Designing a minibinder against Cpp29

The target is Cpp29, a Campylobacter protein, and the sequence used may be one domain of it.

Target sequence: MLGTRFELDEEKILRENEYDLEDIYAKIEELATKRAGLTKVSKNHYEFRGEKNAQAHLGILVFNCLKHCDWFAKNVKTWEWLGDSNDENYVGDLIALFKKDKENVIWQ

Starting binder, 91 residues: SEEEIEKEIKKLFREITKIVEDAGLKGDAAEAAEHALGDIQFPFYMRMPNFKESTEEAIDDVEKEIKKSKEDKEALRRMRRLLERIVKLLQ

In silico complex, binder last:
């Protein structure tokens, strides 16, 4: 199943105290499950998967939503897109992808 | 050139994003527009061979919503024109 996973820089978030850590996780889960239609695959908030229409649903979470969120971009440490479950080694680095676009100020 | 085409497509994505986020689309129209935008950006950035087909399907889906919509037609027509420009760039 196509998916995405991320790791937040929790130490930074807690140190800077600009955002509540649990509020960030709750917002991401809301965007991923309610808005994008993805399924959370763990108890924590780090990985989401789609089934039918996974391409569109991941596009909603990644490209329509989180790509544009400065609160996510400045606090995410790793962010990957994940290939089908039968291809467990297919992983793409979304941070590197967005940093290549010089006009994408949020990710610079 | 290919690089210029990609830059233009990214520009069109930004315009479509503004329609999806800012035009006040409601209900089924908003859902369809958001779905279409997500469905085309993924294969574009992942360099998947289905990008053109996904964009053509998005045009069809938006046209269906235009026919159903009474209040959102102008925004959806603008989105359709932008999607059509993407397909034209791919020819």
């Amino acid at each position: 199943m196509l998916g995405t996973r991320f790791e937040l820089d929790e130490e930074k978030i807690l140190r800077e105290n600009e955002y509540d850590l649990e509020d960030i996780y709750a917002k991401i889960e809301e965007l991923a499950t309610k808005r994008a239609g993805l399924t959370k695959v763990s108890k924590n908030h780090y990985e989401f998967r789609g089934e039918k229409n996974a391409q569109a649903h991941l596009g909603i979470l990644v490209f329509n939503c989180l790509k544009h969120c400065d609160w996510f971009a400045k606090n995410v440490k790793t962010w990957e897109w994940l290939g089908d479950s039968n291809d467990e080694n297919y992983v793409g680095d979304l941070i590197a992808l967005f940093k290549k676009d010089k006009e994408n100020v949020i990710w610079q | 050139s290919e690089e210029e085409i990609e830059k233009e497509i990214k520009k069109l994505f930004r315009e479509i994003t503004k329609i999806v986020e800012d035009a006040g689309l409601k209900g089924d129209a908003a859902e369809a527009a958001e779905h279409a935008l997500g469905d085309i950006q993924f294969p574009f950035y992942m360099r998947m061979p289905n990008f053109k087909e996904s964009t053509e399907e998005a045009i069809d889906d938006v046209e269906k919503e235009i026919k159903k919509s009474k209040e959102d037609k102008e925004a959806l027509r603008r989105m359709r024109r932008l999607l059509e420009r993407i397909v034209k760039l791919l020819q």

The target's site is mostly helical. It mixes nonpolar residues, including Ala56, Ile60, Phe63 and the strand residue Trp81, with polar ones such as Arg35, Gln55 and Asn64. The starting binder meets it mainly through helix 2. Every structure and outcome described here is computed, not measured.

Step 1. Problem: How does the binder fare with Glu21Leu in helix 1 and Ser54Met in helix 3? Solution: Predicted affinity decreases, so the start remains the running best. Leu21 rests against target Arg35, whereas Glu21 only grazed target Asn64, but Met54 loses serine's hydrogen bond to target Gln55. Binder Glu34 and Phe42 also lose contacts. Neither replacement can be blamed alone.

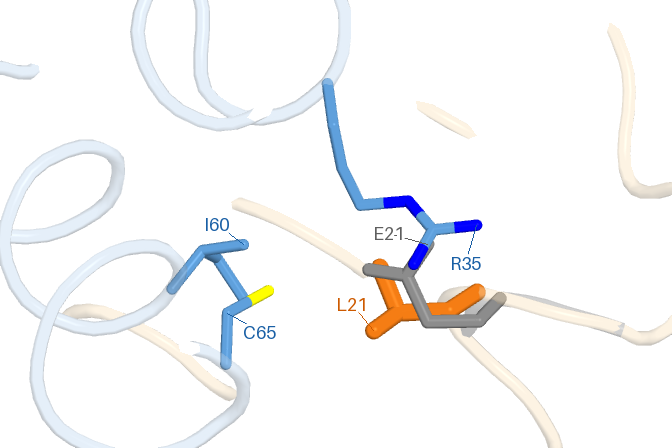
Glu21Leu, with the old binder laid onto the new pose, showing the old side chain in gray, the new one in orange and target Arg35, Ile60 and Cys65 in blue. Only one of the repeated predictions is pictured each time, with dashes for its possible hydrogen bonds; the text goes by what most predictions agree on, which may be fewer bonds.

Step 2. Problem: What does Glu34Asp do in helix 2? Solution: Predicted affinity increases, and this becomes the running best. Aspartate keeps glutamate's salt bridge to target Arg35, packing against Ile60 and backbone hydrogen bond to Asn64, while adding a side-chain hydrogen bond to Asn64. The shorter acid probably places its carboxylate where it can serve both polar partners.

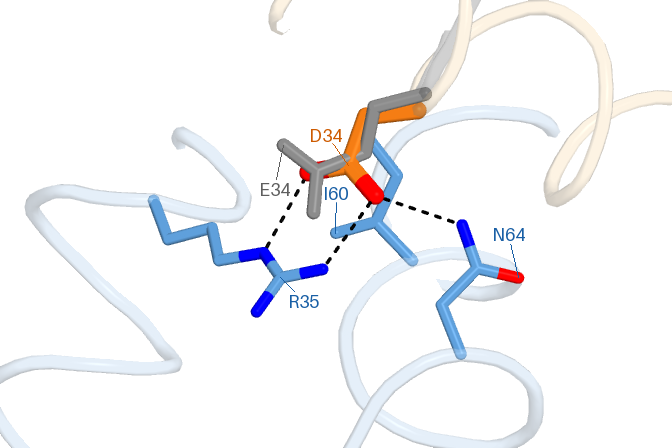
Glu34Asp with target Arg35, Ile60 and Asn64.

Step 3. Problem: What follows from Asp34Gln at the same position? Solution: Predicted affinity is far lower, and Asp34 stays. Glutamine still lies against target Ile60 but loses the salt bridge to Arg35 and both hydrogen bonds to Asn64. A longer, neutral amide apparently cannot stand in for the acid.

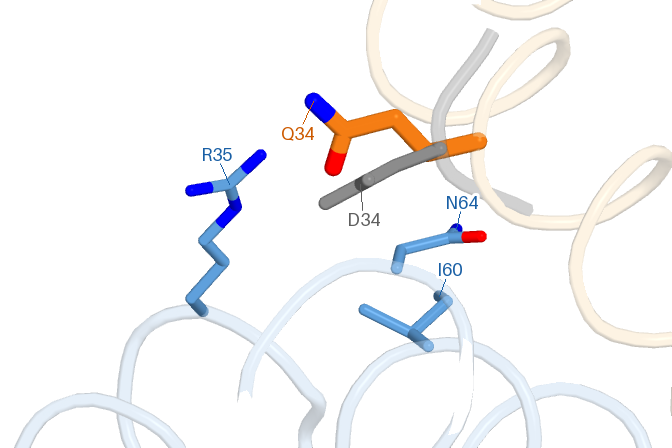
Asp34Gln with target Arg35, Ile60 and Asn64.

Step 4. Problem: How do Thr17Arg in helix 1 and His35Trp in helix 2 fare together? Solution: They score about level with the running best and are not kept. Threonine only brushed target His68, whereas arginine packs against it and hydrogen-bonds to it and to the Asn64 backbone. Tryptophan extends histidine's contact with target Ala56 to Asn53 and His57. The added contacts bring no evident gain.

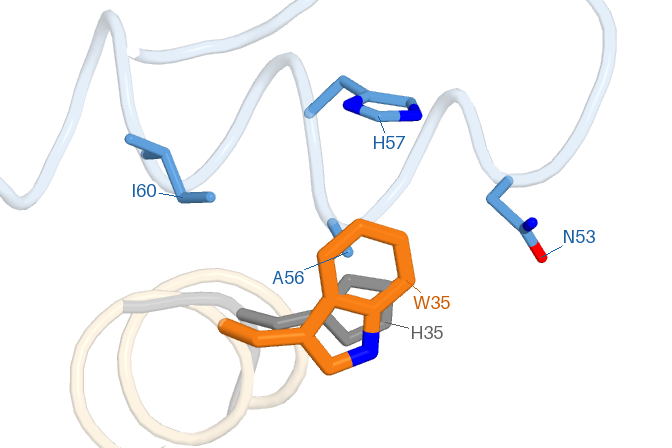
His35Trp with target Asn53, Ala56, His57 and Ile60.

Step 5. Problem: What happens when Asp34Phe puts a ring in helix 2? Solution: Predicted affinity decreases sharply, and the replacement is dropped. The binder can no longer be placed reliably. A likely cause is that a nonpolar ring cannot reproduce aspartate's side-chain bonds to target Arg35 and Asn64.

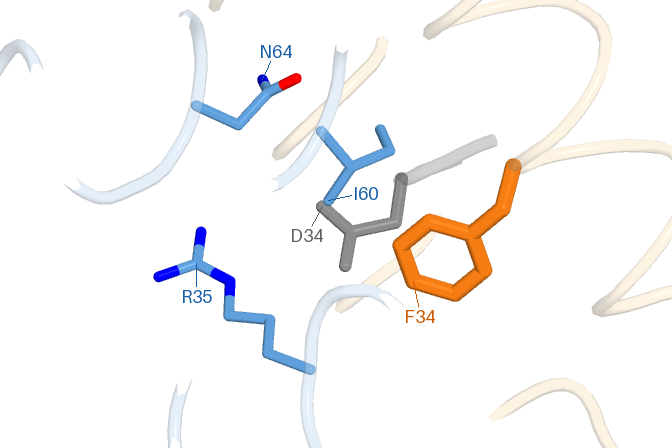
Asp34Phe with target Arg35, Ile60 and Asn64.

Step 6. Problem: What comes of pairing Lys7Arg in helix 1 with Asp34Trp? Solution: The pair scores far below the running best and is discarded. The binding arrangement is again uncertain. Lys7 had only fleeting contact with target Glu103, so losing the aspartate is the likelier cause, though this step does not isolate it.

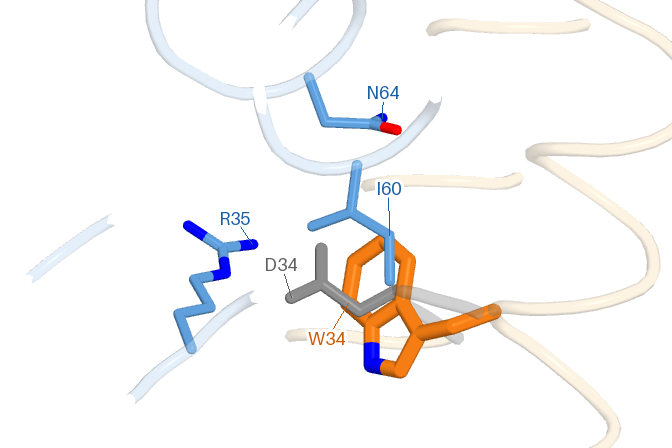
Asp34Trp with target Arg35, Ile60 and Asn64.

Step 7. Problem: What is the effect of Lys7Thr alone? Solution: Predicted affinity is about the same, and Lys7 stays. The faint contact with target Glu103 disappears and threonine finds no lasting partner, suggesting that this position contributes little.

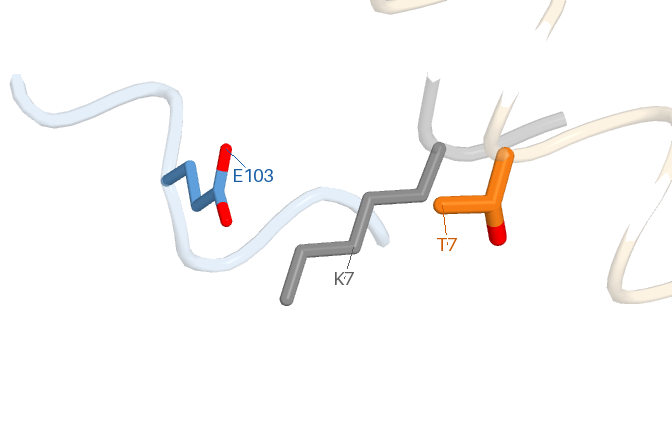
Lys7Thr with target Glu103.

Step 8. Problem: How does the charge reversal Glu31Lys in helix 2 fare? Solution: Predicted affinity is higher, giving a new running best. Neither residue makes lasting contact with the target, and binder Tyr45 loses its hydrogen bond to target Lys67. The contacts do not explain the gain, although a longer-range charge effect is possible.

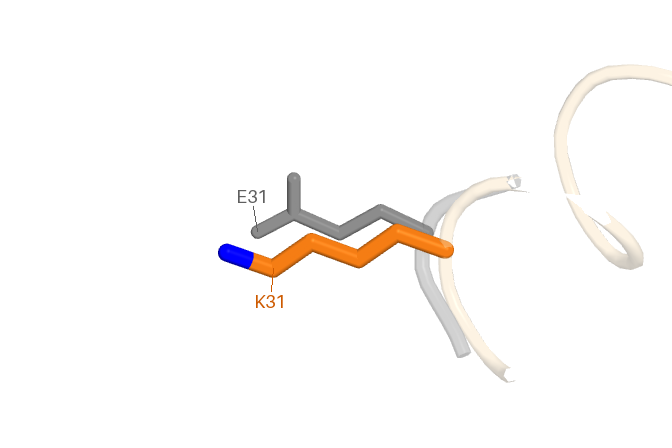
Glu31Lys, with no target residue close enough to be drawn.

Step 9. Problem: What does Asp39Lys do further along helix 2? Solution: Predicted affinity hardly moves, and Asp39 is retained. Lysine loses the side-chain hydrogen bond to target Gln55 but preserves the backbone one and the packing against Ala56. The acid appears dispensable here.

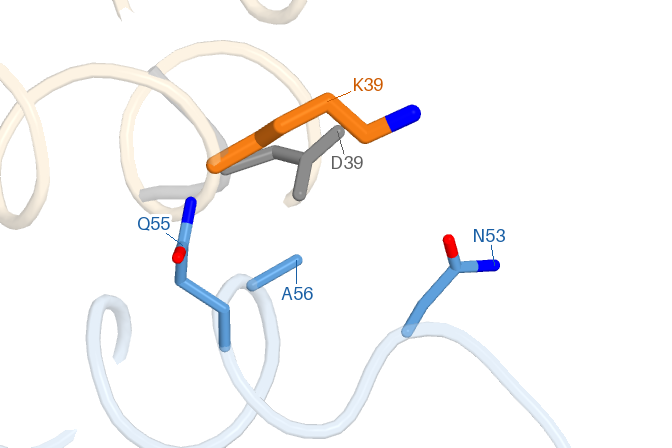
Asp39Lys with target Asn53, Gln55 and Ala56.

Step 10. Problem: How does His35Leu in helix 2 compare with the running best? Solution: It scores about the same and is not adopted. Leucine reaches beyond target Ala56 to His57 and Ile60. Binder Thr17 also settles against target His68, and binder Tyr45 regains its bond to target Lys67, all without a clear benefit.

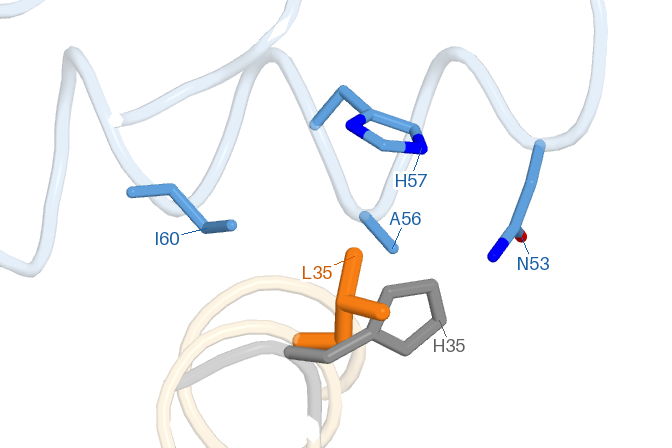
His35Leu with target Asn53, Ala56, His57 and Ile60.

Step 11. Problem: What results from Gly38Lys in helix 2? Solution: Predicted affinity is much lower, so Gly38 stays. Glycine lies close to target Gln55, Ala56, Gly59, Ile60 and Asn64, touching each lightly, while the lysine variant has no dependable docking position. The helix probably approaches too closely here to admit a long, charged side chain.

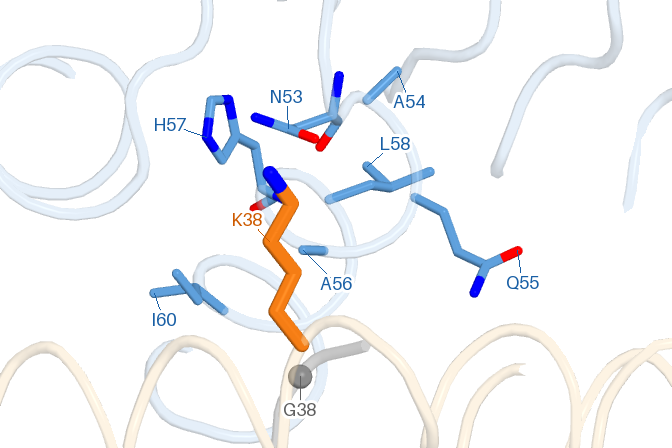
Gly38Lys, with the variant laid onto the earlier design's pose, beside target residues including Gln55, Ala56 and Ile60.

Step 12. Problem: What do Ala23Gly in a loop and Pro43Thr in helix 2 do together? Solution: The pair scores above the running best and is carried forward. Binder position 23 has no stable target contact before or after, and Thr43 touches target Gln55 more lightly than proline did. Binder Thr17 and Met48 gain packing against target His68 and Gln55, respectively. Meanwhile, binder Asp39 loses its backbone bond to target Gln55, and binder Phe42 its packing against target Trp81. Removing proline may relax the helix, or glycine may ease the loop, but their effects cannot be separated.

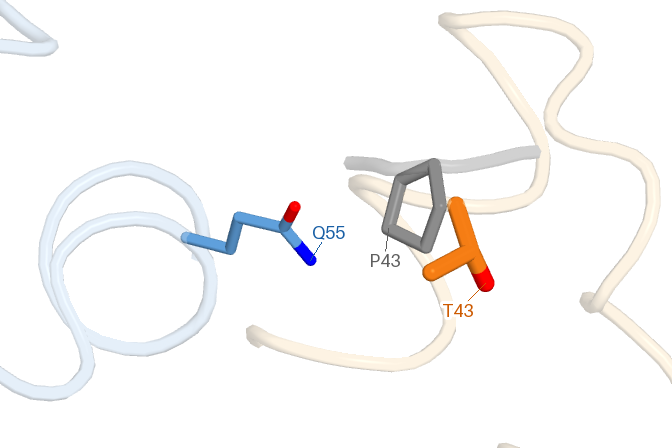
Pro43Thr with target Gln55.

Step 13. Problem: How does the binder respond to Asp34Ser? Solution: Predicted affinity decreases greatly, and Asp34 remains. Serine keeps the packing against target Ile60 and the backbone bond to Asn64, but loses the Arg35 salt bridge and the side-chain bond to Asn64. Being small and polar seems insufficient without the negative charge.

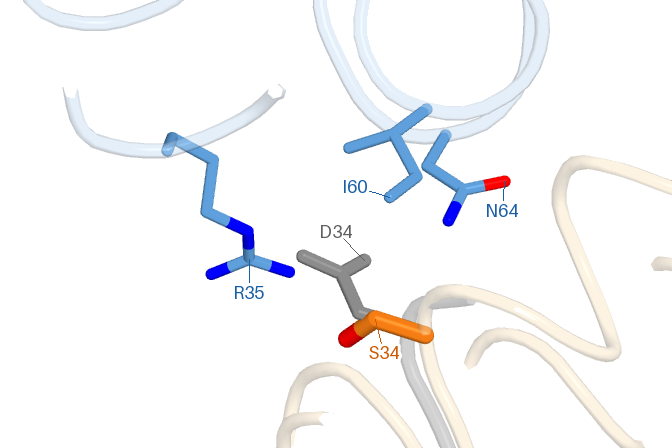
Asp34Ser with target Arg35, Ile60 and Asn64.

Step 14. Problem: What follows from Glu21Asp in helix 1 with Leu37Glu in helix 2? Solution: Predicted affinity is lower, and both are dropped. Glu21 by now forms a salt bridge with target Arg35, which aspartate preserves. Glu37 lies against target Asn64 as leucine did, while binder Gln41 shifts its hydrogen bond from target Asn64 to Lys67. Partly burying a charge at position 37 may be costly, but either replacement could be responsible.

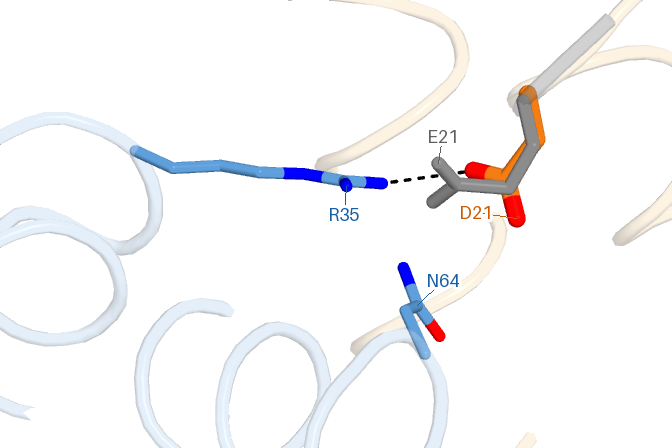
Glu21Asp with target Arg35 and Asn64.

Step 15. Problem: What does His35Asn do in helix 2? Solution: Predicted affinity is essentially unchanged, and His35 stays. Histidine's packing against target Ala56 gives way to glancing contacts with Asn53, Ala56, His57 and Ile60. Close packing seems unnecessary at this position.

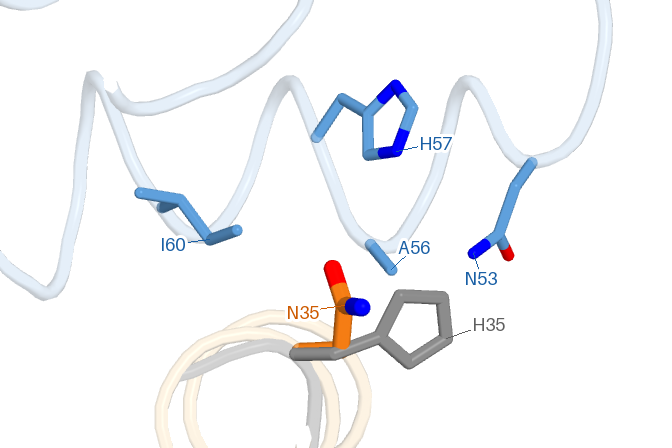
His35Asn with target Asn53, Ala56, His57 and Ile60.

Step 16. Problem: How does Asp39Trp in helix 2 fare? Solution: It roughly ties with the running best and is set aside. Aspartate at this stage rests only against target Ala56, and tryptophan adds Gln55. With acidic, basic and aromatic residues all tolerated, this position appears undemanding.

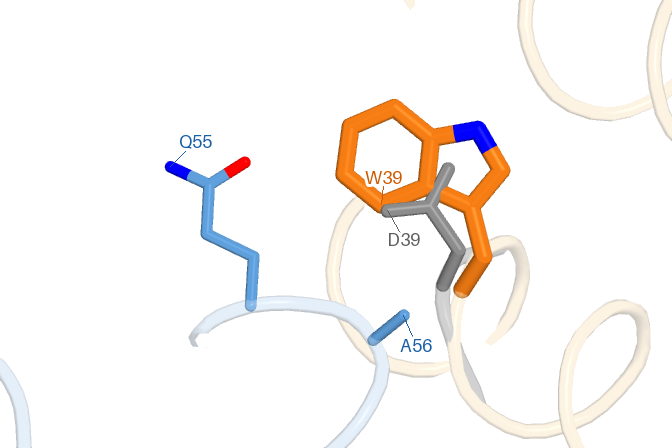
Asp39Trp with target Gln55 and Ala56.

Step 17. Problem: What comes of Lys10Tyr in helix 1 with Phe42Tyr in helix 2? Solution: Predicted affinity holds about steady, and neither is kept. Tyr10 packs against target Asp101, which lysine only skimmed. Tyr42 keeps target Gln55 but trades Leu58 and Phe63 for Trp81. Elsewhere, the binder gains polar bonds to target Asp101 and Lys67, while its Met46 and Met48 lose some packing. Gains and losses may cancel.

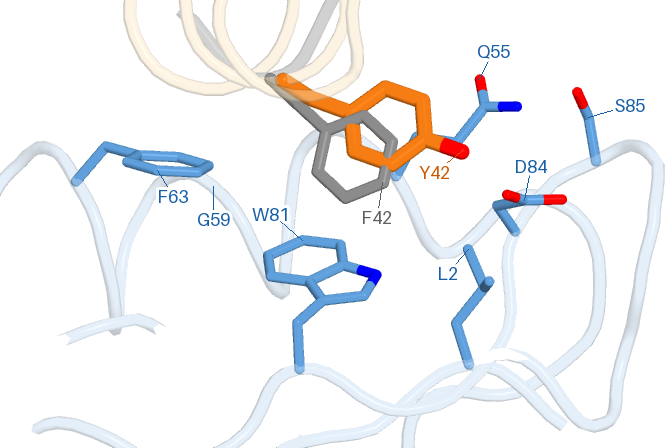
Phe42Tyr with target residues including Leu2, Gln55, Phe63 and Trp81.

Step 18. Problem: What is the effect of His35Phe in helix 2? Solution: Predicted affinity is similar, so the running best stands. Like tryptophan, phenylalanine spreads from target Ala56 onto Asn53 and His57. Covering more of this patch again appears to add little.

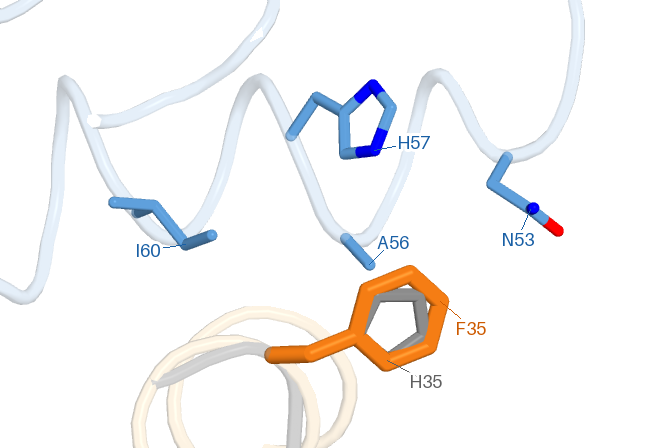
His35Phe with target Asn53, Ala56, His57 and Ile60.

Step 19. Problem: How do Lys10Met in helix 1 and Asp34Phe in helix 2 fare together? Solution: They score far below the running best and are rejected. Methionine, like lysine, only grazes target Asp101. Phe34 merely brushes target Arg35 and Ile60, with none of aspartate's polar bonds, and binder Thr17 and Tyr45 lose packing against target His68 and Leu97. Asp34Phe alone gave a large drop in step 5, so it probably dominates here.

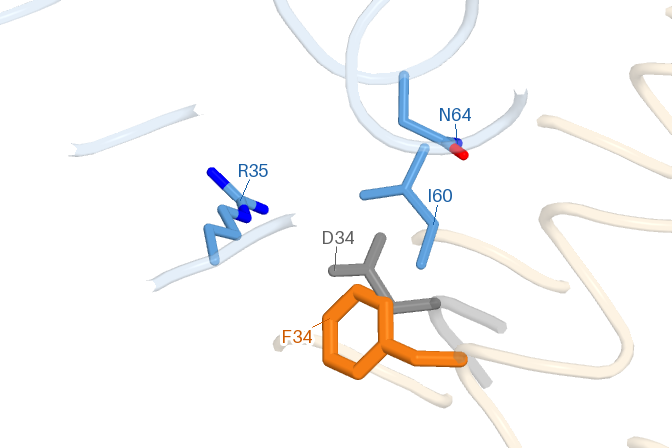
Asp34Phe with target Arg35, Ile60 and Asn64.

The overall best is the design from step 12, carrying Ala23Gly, Glu31Lys, Glu34Asp and Pro43Thr. Its predicted affinity is far higher than that of the start, and its interface is modelled with confidence.

Final binder: SEEEIEKEIKKLFREITKIVEDGGLKGDAAKAADHALGDIQFTFYMRMPNFKESTEEAIDDVEKEIKKSKEDKEALRRMRRLLERIVKLLQ

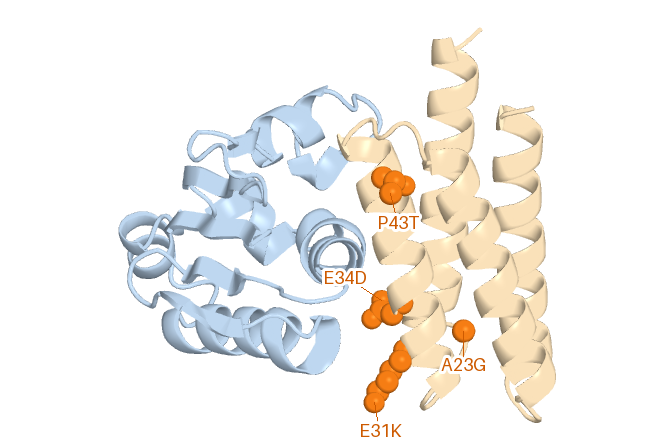
The whole final complex, with the target pale blue, the binder pale orange and the side chains that differ from the start as orange spheres.

Above all, the predictions favor a short acid at binder position 34, where aspartate engages target Arg35, Ile60 and Asn64. Glutamate does less well, and every neutral residue tried does far worse. They also favor glycine over lysine at binder position 38, where space looks tight. Binder Lys31 and the pairing of Gly23 with Thr43 raise predicted affinity for less certain reasons.

The rest of the modelled interface uses large hydrophobic side chains, binder Phe42, Tyr45 and Met46, around target Phe63, with binder Leu37 and Gln41 against target Asn64. Binder Arg14 and Glu21 form salt bridges with target Glu103 and Arg35, respectively. None of these binder residues is varied alone, so their individual worth is inferred from structure.

Binder positions 35 and 39 accept varied side chains without a predicted gain, even when contacts are added. The predictions argue against removing the acid at 34, crowding 38, and combining Glu21Leu with Ser54Met or Glu21Asp with Leu37Glu.